# Antibody mutants against a cold shock domain

The binder, an antibody Fv, covered a patch of aromatic side chains and the surrounding lysine- and arginine-rich loops on a cold shock domain-containing protein from Gammaproteobacteria. All structures and changes in binding described here were computed, and none was measured.

Target sequence: MSKSPKGRSGQSPKRKPAAKPANRPAPVNSAKETGIVKWFNVKKGFGFITRDAGDDIFVHYRNIEGNGRRAIAEGDRVQFVVIDGDKGLQADEVETI

Starting Fv, numbered sequentially along each chain: VH: QVQLQQSGPGLVKPSGTLSLTCAVSGASVLDGYSLSWVRQSPGRGLEWIGGIFLSGYINYSPSLKSRVTMSVDQPKNQFSLHLTSVTAADTAVYYCARVGSKGDYWGQGTLVTVSS VL: DIQLTQSPSSLSVSVGDRVTITCRASQALILGVAWYQQKPGKAPKLLLYATKRLGSGVPSRFSGSGSGTDFTLTISSLQPEDFATYYCQHDGVASFFGGGTKVEIK

Predicted structure:
């Protein structure tokens, strides 16, 4: 189990996002969330993460960090940021922890 | 700085095999979301040939699937395209591409002419 | 097979104009589209990915929208450097391109 983020935490109060062009996604939460991969299908190019809060969130294959990493899979622990997508909230900057 | 450098013959005989290699510098060939080959016939639009995606999943355009192979040479930091049984319809500029998180990188393009 | 139909195939516009290019898919695209700009003799350049996200270094006058089968690239105020051919591409693992839209300065 990862250590609790007490006192230094990715669950800190929401920070103001940096000024960005209006048509770029901005993180909903400047601190990263964690969750468990519900499923991801490499042939479909998308999947879902169950957030620690319990909701499911969509993940596009482009939003998975690709620096030599394998695709995420059911049961993987991940961290991510939440952004507004064209179909509601999406996970971005997804990486296994 | 990530750069893609293409190499391979620009002239191929009909019924032969078109072979191209894309060398990646400034990043690992394994870093990124996909590696792809795209072609463009003279004066026409872009055509996706195939891609290598997460976990090494490979997918090809259905119209080319029976004749195309793509591969990665990790020690050389390269990826390659082979297209067999070529005809004049395969004459095109061929591009390799590497998709990053918020951008992509393209090779310089190679005109391959299929002619006897 | 996924087919992408772009319209218009070409247009003539003036600097400062709002430009709208459409891309229609033969079936719904859960992963959306990417948009590319290509100038003569050059490789394509990514403008937008995942339908509406700007590529690195792309000016904010470029925007994307759409879902399902209908997608739009908008240039809010055309600049001289924006005349080019624009392509949509399925931003999925079957990465078909649309036929392209040539944008010419009037």
């Amino acid at each position: 189990m990862s250590k609790s983020p007490k006192g230094r935490s990715g669950q800190s109060p929401k920070r103001k996002p940096a000024a960005k062009p209006a048509n770029r996604p901005a993180p909903v939460n400047s601190a990263k969330e964690t969750g468990i991969v519900k499923w991801f299908n490499v042939k479909k190019g998308f999947g879902f993460i169950t957030r620690d809060a319990g909701d499911d969130i969509f993940v596009h294959y482009r939003n998975i960090e690709g620096n030599g990493r394998r695709a995420i899979a059911e049961g993987d622990r991940v961290q991510f940021v939440v952004i507004d997508g064209d179909k509601g909230l999406q996970a971005d900057e997804v990486e296994t922890i | 700085q990530v750069q893609l450098q293409q190499s391979g013959p620009g002239l191929v005989k009909p019924s032969g095999t078109l072979s191209l290699t894309c060398a990646v510098s400034g990043a690992s060939v394994l870093d990124g979301y996909s590696l792809s080959w795209v072609r463009q016939s003279p004066g026409r639009g872009l055509e996706w040939i195939g891609g290598i995606f997460l976990s090494g999943y490979i997918n090809y355009s259905p119209s080319l699937k029976s004749r195309v192979t793509m591969s990665v040479d990790q020690p050389k930091n390269q990826f390659s395209l082979h297209l067999t049984s070529v005809t004049a319809a395969d004459t095109a500029v061929y591009y390799c591409a590497r998709v990053g998180s918020k951008g992509d990188y393209w090779g310089q393009g190679t005109l391959v002419t299929v002619s006897s | 097979d996924i087919q992408l139909t772009q319209s218009p195939s070409s247009l003539s516009v003036s600097v400062g104009d709002r430009v709208t290019i459409t891309c229609r898919a033969s079936q719904a695209l859960i992963l959306g589209v990417a948009w590319y700009q290509q100038k003569p003799g050059k490789a394509p350049k990514l403008l937008l990915y995942a339908t509406k996200r700007l590529g690195s270094g792309v000016p904010s006058r470029f925007s994307g929208s759409g879902s399902g089968t209908d997608f739009t690239l908008t240039i809010s105020s055309l600049q001289p450097e924006d005349f080019a051919t624009y392509y949509c591409q399925h931003d999925g693992v079957a990465s078909f391109f649309g036929g392209g839209t040539k944008v010419e300065i009037k």

Initially, light-chain Ile30 and Leu31 lay against target Phe46, Phe58 and His60, while heavy-chain Leu54 touched target Phe40, Tyr61 and Ala71. Each mutant was compared with the parent, the best design up to that point.

## Heavy-chain isoleucine in place of Tyr57; light-chain aspartate in place of Leu31 and asparagine in place of Arg53

This mutant came out far behind in the prediction and had no reliable pose. Leu31, in CDR-L1, had packed against target Phe46, His60 and Tyr61, where burying a charge was probably costly. The other mutations could also have contributed.

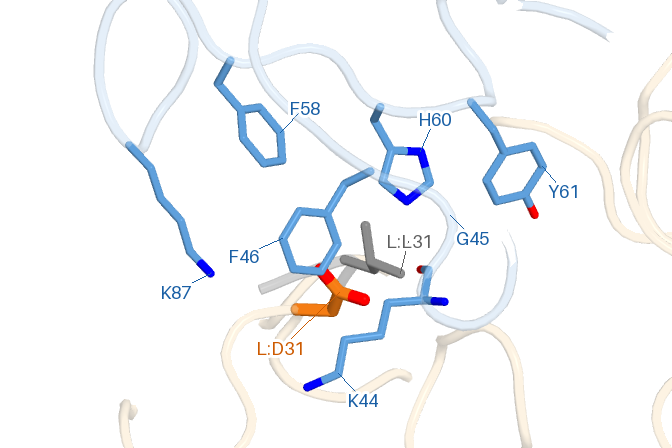
Light-chain aspartate in place of Leu31 near target Phe46, His60 and Tyr61, with the old side chain gray, the new orange and the target blue. In every panel, a dashed line is a polar contact in that particular model; some don't hold up in repeat predictions, and the text doesn't count them.

## Heavy-chain phenylalanine in place of Tyr57; light-chain phenylalanine in place of Ile30 and arginine in place of Gly92

Predicted binding fell sharply, and the model could not place the Fv with confidence. A ring might have crowded the space Ile30 filled against target Phe46 and Phe58, while arginine added positive charge facing an already basic surface.

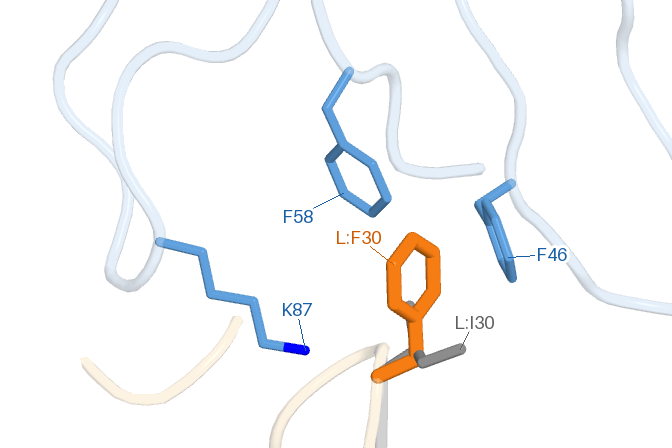
Light-chain phenylalanine in place of Ile30, overlaid on the parent's pose beside target Phe46 and Phe58.

## Heavy-chain glutamate in place of Gly32; light-chain glutamate in place of Tyr49 and tyrosine in place of Val93

The combination scored far below the parent, without a dependable pose. Tyr49 had rested on target Arg62 and Val93 on target Lys43. Adding acids was evidently not enough to suit this basic site.

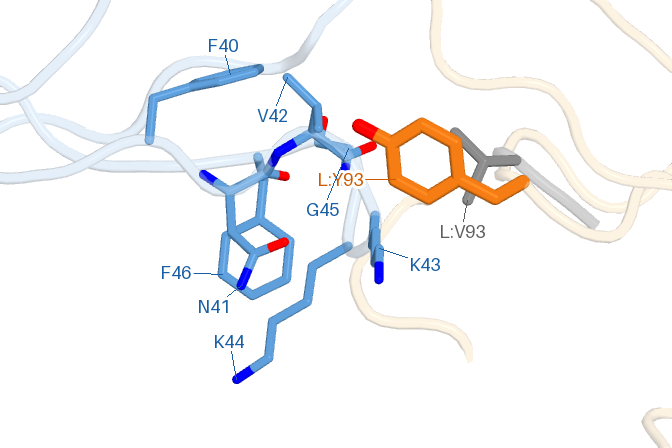
Light-chain tyrosine in place of Val93, overlaid on the parent's pose near target Lys43 and Lys44.

## Heavy-chain glutamate in place of Phe53; light-chain histidines in place of Leu31 and Ala50

These mutations were predicted to impair binding severely, leaving the pose uncertain. Phe53 and Ala50 had only grazed the target, so a polar ring at the well-packed Leu31 position was a plausible cause.

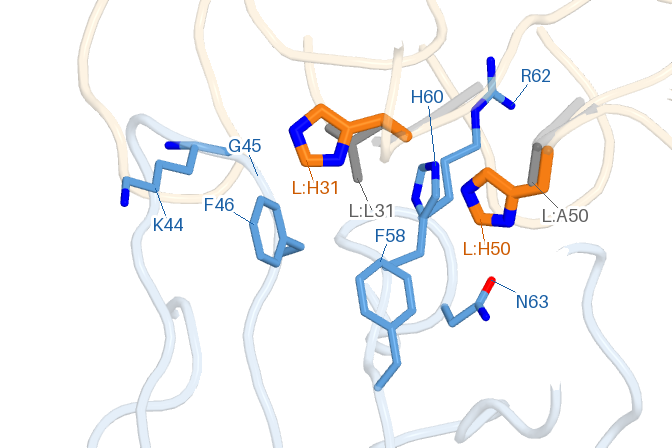
Light-chain histidines in place of Leu31 and Ala50, overlaid on the parent's pose near target Phe46 and His60.

## Heavy-chain aspartate in place of Ser55

The mutant came out ahead in the prediction and became the parent. In CDR-H2, aspartate kept serine's hydrogen bond to the target Ala71 backbone, added packing on target Val42 and Ala71, and bonded through its own backbone to target Lys20 and Arg69. Its charge may have suited these basic surroundings, although it formed no salt bridge.

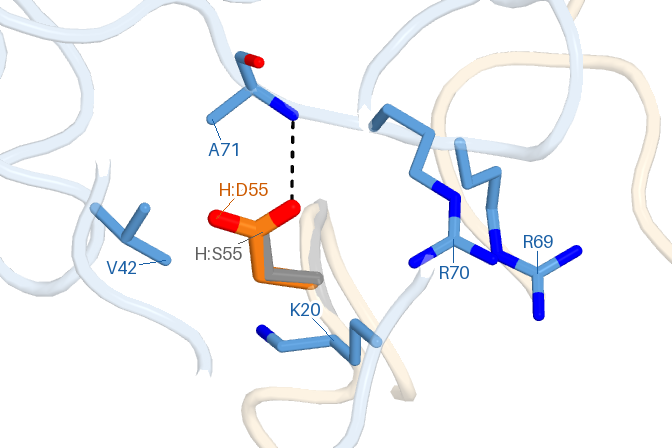
Heavy-chain aspartate in place of Ser55 near target Val42, Arg69 and Ala71, with the old binder overlaid on the new pose.

## Light-chain leucine in place of Arg53

Leucine was predicted to improve binding and was retained. In the parent, this CDR-L2 arginine had touched target Ile83 and formed a salt bridge with target Asp92. Leucine gave up the bridge and, in a shifted pose, packed against target Pro25 and Ile83, suggesting that nonpolar contact served better here.

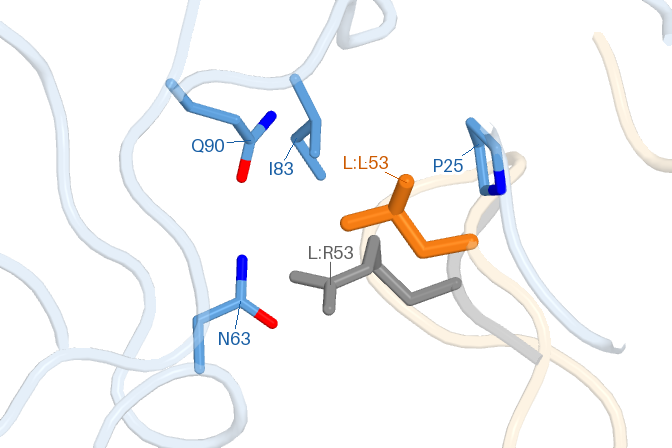
Light-chain leucine in place of Arg53 near target Pro25 and Ile83, with the old binder overlaid on the new pose.

## Light-chain tyrosine in place of Gly55

This mutant scored below the parent. Neither residue made much contact from this edge of CDR-L2. Hydrogen bonds to target Arg62 and Lys87 disappeared elsewhere, but the local contacts did not explain why.

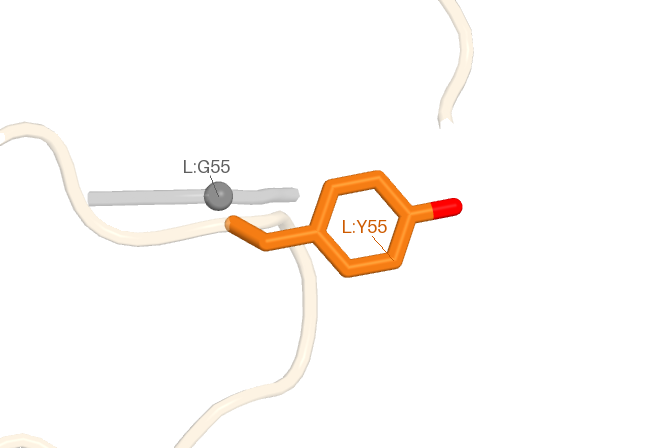
Light-chain tyrosine in place of Gly55, with no target residue close enough to draw.

## Heavy-chain asparagine in place of Tyr33; light-chain serine in place of Lys52 and proline in place of Val93

Together these scored above the parent and were carried forward. As the pose shifted, CDR-H1 position 33 traded contacts with target Phe40 and Val42 for hydrogen bonds to the backbone of target Tyr61 and Ile64. Ser52 bonded to the target Asp86 backbone, and Pro93 in CDR-L3 settled against target Lys44 and Gly45. Their separate contributions were unresolved.

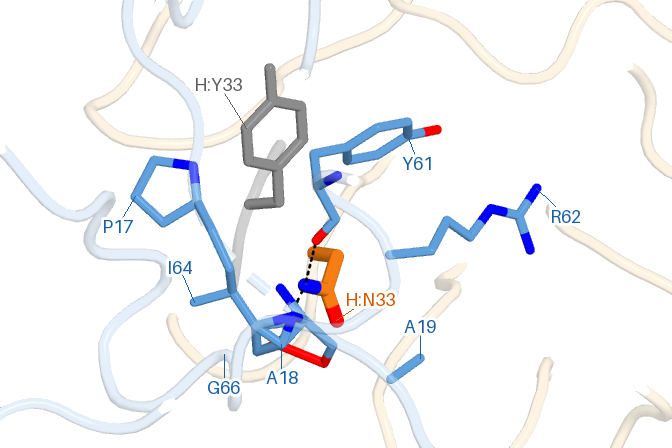
Heavy-chain asparagine in place of Tyr33 near target Tyr61, Arg62 and Ile64.

## Heavy-chain asparagine in place of Gly32 and phenylalanine in place of Leu54; light-chain isoleucine in place of Leu31

The mutant came out behind in the prediction. Phe54 lacked leucine's contacts with target Phe40, Arg69 and Ala71, and Ile31 lost the backbone bond to target His60. Asn32 reached target Arg69, but neighbouring CDR-H1 backbone bonds to that residue vanished. Shape therefore appeared to matter alongside hydrophobicity.

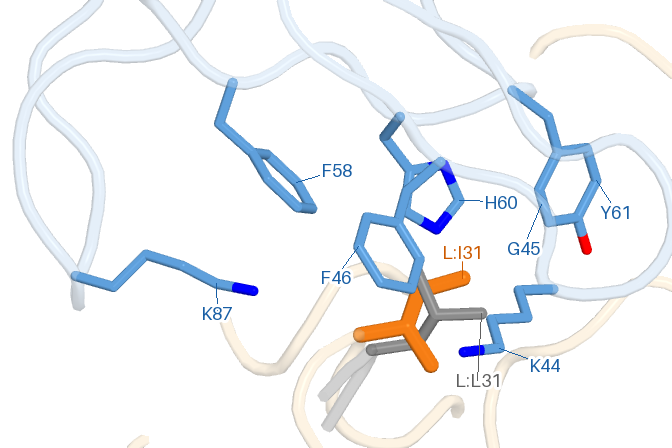
Light-chain isoleucine in place of Leu31 near target Phe46, His60 and Tyr61.

## Heavy-chain tyrosine in place of Asp55

Tyrosine was predicted to impair binding. It packed along target Arg69 to Ala71 and bonded to the target Arg70 backbone, but the pose moved, and the bonds from heavy-chain positions 29, 30 and 55 to target Arg69 were lost. The smaller acid apparently fitted this loop better.

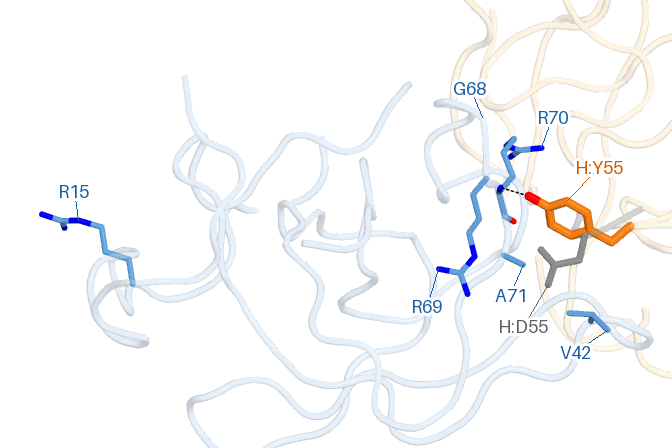
Heavy-chain tyrosine in place of Asp55 beside target Arg69, Arg70 and Ala71.

## Heavy-chain tyrosine in place of Asn33 and serine in place of Asp55; light-chain valine in place of Pro93

Restoring these starting residues put the mutant far behind in the prediction. Tyr33 lacked the bonds to target Tyr61 and Ile64, Ser55 held no lasting contact, and Val93 touched target Lys43 instead of Lys44 and Gly45. This supported the earlier mutations as a group.

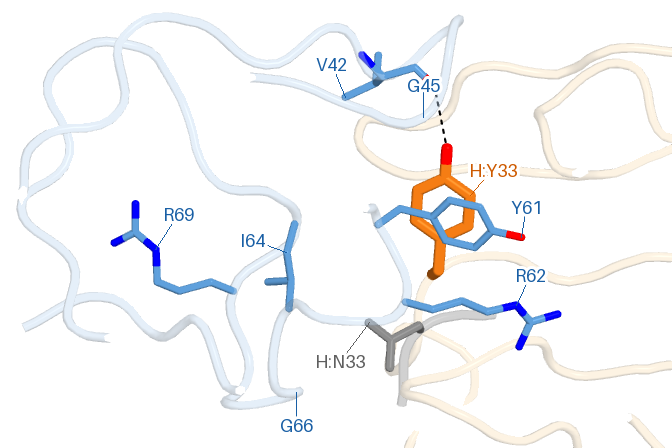
Heavy-chain tyrosine in place of Asn33 near target Val42, Tyr61 and Ile64.

## Heavy-chain tryptophan in place of Leu35

Tryptophan scored below leucine. Leu35 in CDR-H1 had packed on target Arg69, whereas the larger ring made no stable target contact. Heavy-chain Asp31 also lost its bond to target Gly68, perhaps because the added bulk disturbed the binder's loop.

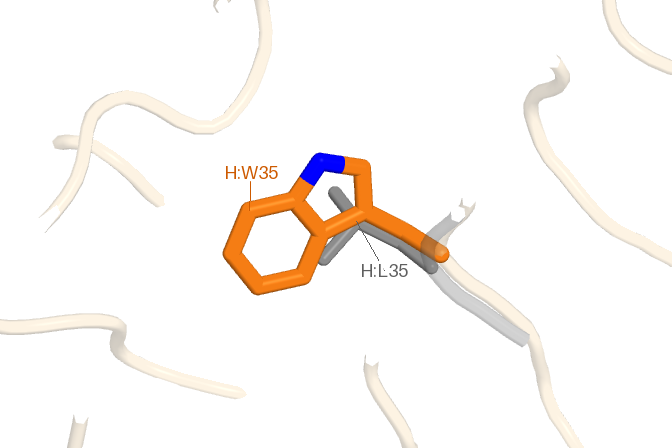
Heavy-chain tryptophan in place of Leu35, with the old binder overlaid on the new pose and no target residue close enough to draw.

## Heavy-chain tryptophan in place of Phe53 and isoleucine in place of Leu54; light-chain glutamine in place of Leu53

The mutant scored about level with the parent and was not kept. Trp53 gained bonds to the backbone of target Val42 and Lys43, and Gln53 one to target Asn63. In the shifted pose, however, Ile54 lacked leucine's packing on target Phe40, Arg69 and Ala71, so gains and losses may have cancelled.

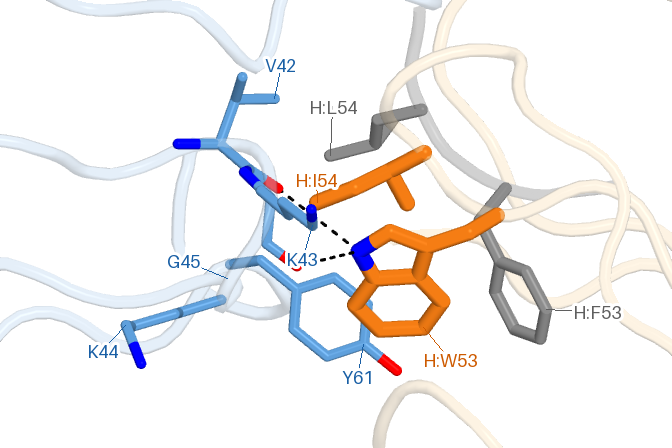
Heavy-chain tryptophan in place of Phe53 and isoleucine in place of Leu54 near target Val42, Lys43 and Tyr61, with the old binder overlaid on the new pose.

## Heavy-chain leucine in place of Gly103; light-chain glutamine in place of Tyr49 and lysine in place of Ser52

This set was predicted to improve binding and became the parent. Framework Gln49 still packed on target Arg62, which gained contacts from heavy-chain Asn33 and Gly100. Lys52 lay against target Gly85 and Asp86, plausibly favored by the nearby negative charge. Leu103 in CDR-H3 made no persistent target contact, so any effect was probably indirect.

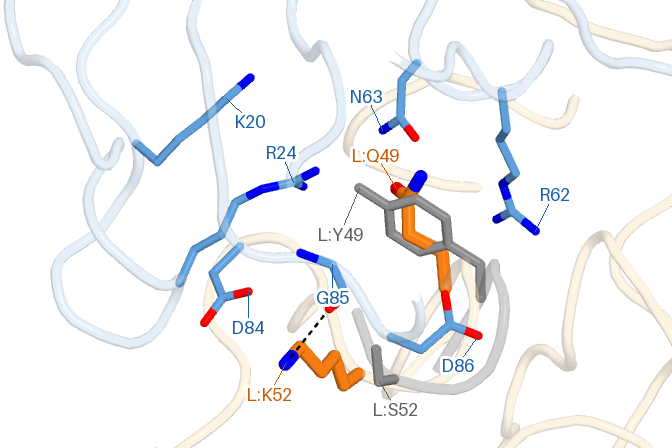
Light-chain glutamine in place of Tyr49 and lysine in place of Ser52 near target Arg62, Gly85 and Asp86.

## Light-chain isoleucine in place of Leu29, tyrosine in place of Gln49 and valine in place of Pro93

The mutant scored far below the parent. Position 29 remained peripheral, and Tyr49 added bonds to target Arg24 and Asn63. Yet Val93 gave up target Lys44 and Gly45, the pose moved, and CDR-H1 lost backbone bonds to target Arg69, which may have outweighed the additions.

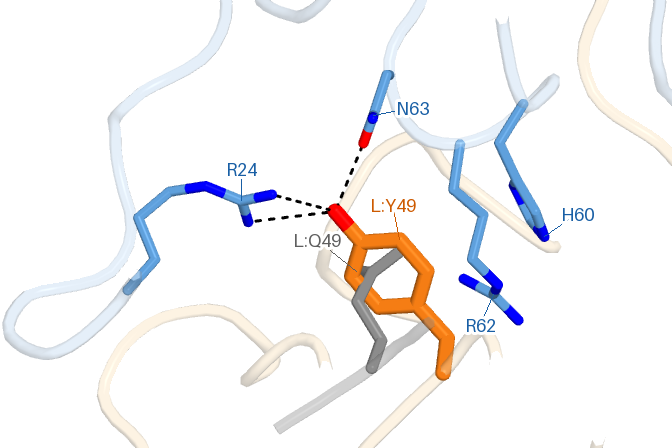
Light-chain tyrosine in place of Gln49 near target Arg24, Arg62 and Asn63.

## Heavy-chain proline in place of Gly32 and tyrosine in place of Gly100; light-chain glutamine in place of Leu54

A large loss of binding was predicted. All three positions lost backbone hydrogen bonds, to target Gly66, Arg62 and Arg24 respectively, and the pose changed. The glycines may have allowed a close approach that rigid proline and bulky tyrosine prevented.

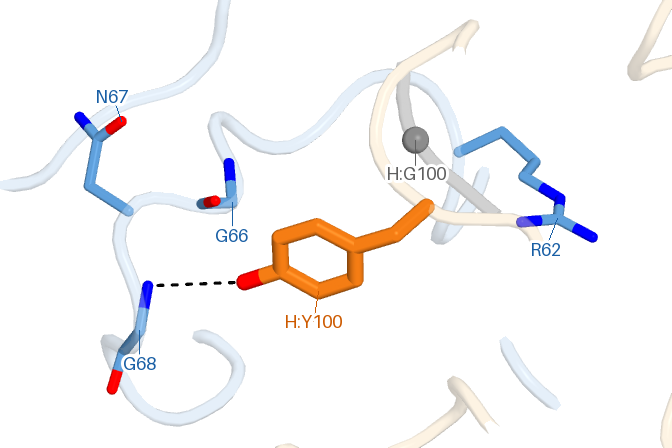
Heavy-chain tyrosine in place of Gly100 near target Arg62 and Gly66.

## Heavy-chain valine in place of Asn33

This single mutation came out far behind in the prediction. Valine still packed on target Tyr61 and Arg62, but its side chain could not hydrogen-bond to the backbone of target Tyr61 and Ile64. Adjacent CDR-H1 bonds to target Gly66 and Arg69 also broke, suggesting that the asparagine amide anchored the loop.

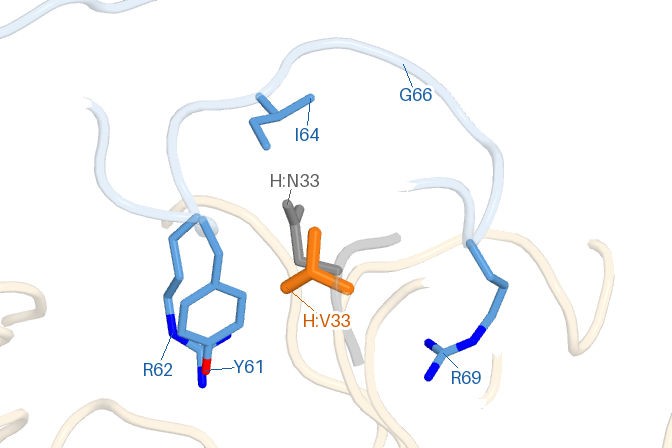
Heavy-chain valine in place of Asn33 near target Tyr61, Arg62 and Ile64.

## Heavy-chain aspartate in place of Leu54 and tyrosine in place of Ser101; light-chain asparagine in place of Pro93

These mutations were predicted to impair binding greatly, and no trustworthy pose emerged. Leu54 had nestled among target Phe40, Tyr61 and Arg69 to Ala71, where a carboxylate would probably lose both packing and hydration. The other mutations may have shared the cost.

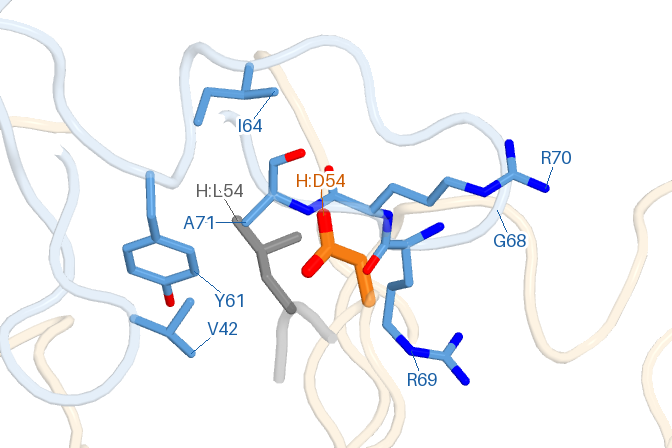
Heavy-chain aspartate in place of Leu54, overlaid on the parent's pose near target Tyr61, Arg69 and Ala71.

## The resulting design

The best design carried heavy-chain Asn33, Asp55 and Leu103 with light-chain Gln49, Leu53 and Pro93. It came out far ahead of the starting Fv in the prediction, with a confidently modelled interface.

Final sequence: VH: QVQLQQSGPGLVKPSGTLSLTCAVSGASVLDGNSLSWVRQSPGRGLEWIGGIFLDGYINYSPSLKSRVTMSVDQPKNQFSLHLTSVTAADTAVYYCARVGSKLDYWGQGTLVTVSS VL: DIQLTQSPSSLSVSVGDRVTITCRASQALILGVAWYQQKPGKAPKLLLQATKLLGSGVPSRFSGSGSGTDFTLTISSLQPEDFATYYCQHDGPASFFGGGTKVEIK

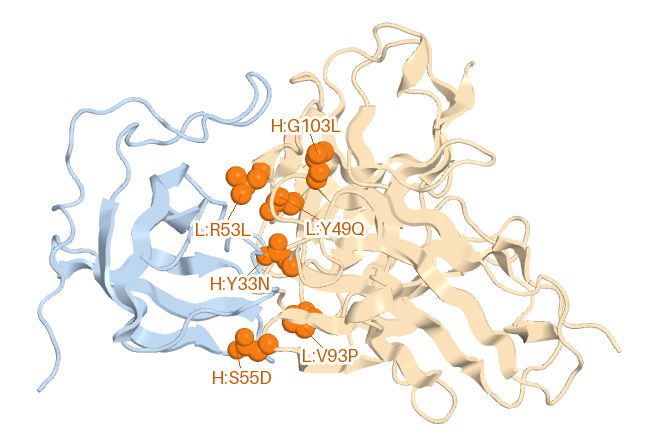
The final complex, with the target pale blue, the binder pale orange and side chains that differ from the start as orange spheres.

## What the predictions favor

The predictions favored aliphatic side chains against the target's aromatic patch, at light-chain Ile30 and Leu31 and heavy-chain Leu54, and a leucine at light-chain position 53 against target Ile83. Along the target loop from Tyr61 to Ala71, they favored compact hydrogen-bonding residues, most clearly heavy-chain Asn33 and Asp55. Target Arg62 formed salt bridges with heavy-chain Asp104 and light-chain Asp91, although neither was varied. Light-chain Gln49 and Pro93 and heavy-chain Gly32 and Gly100 were supported only by combined mutants.

The predictions argued against bulky rings at heavy-chain positions 35 and 55 and light-chain position 55 and, less directly, against charges on the aromatic patch. Extra contacts were generally a poor exchange when they cost the CDR-H1 backbone its hydrogen bonds to the target loop around Arg69.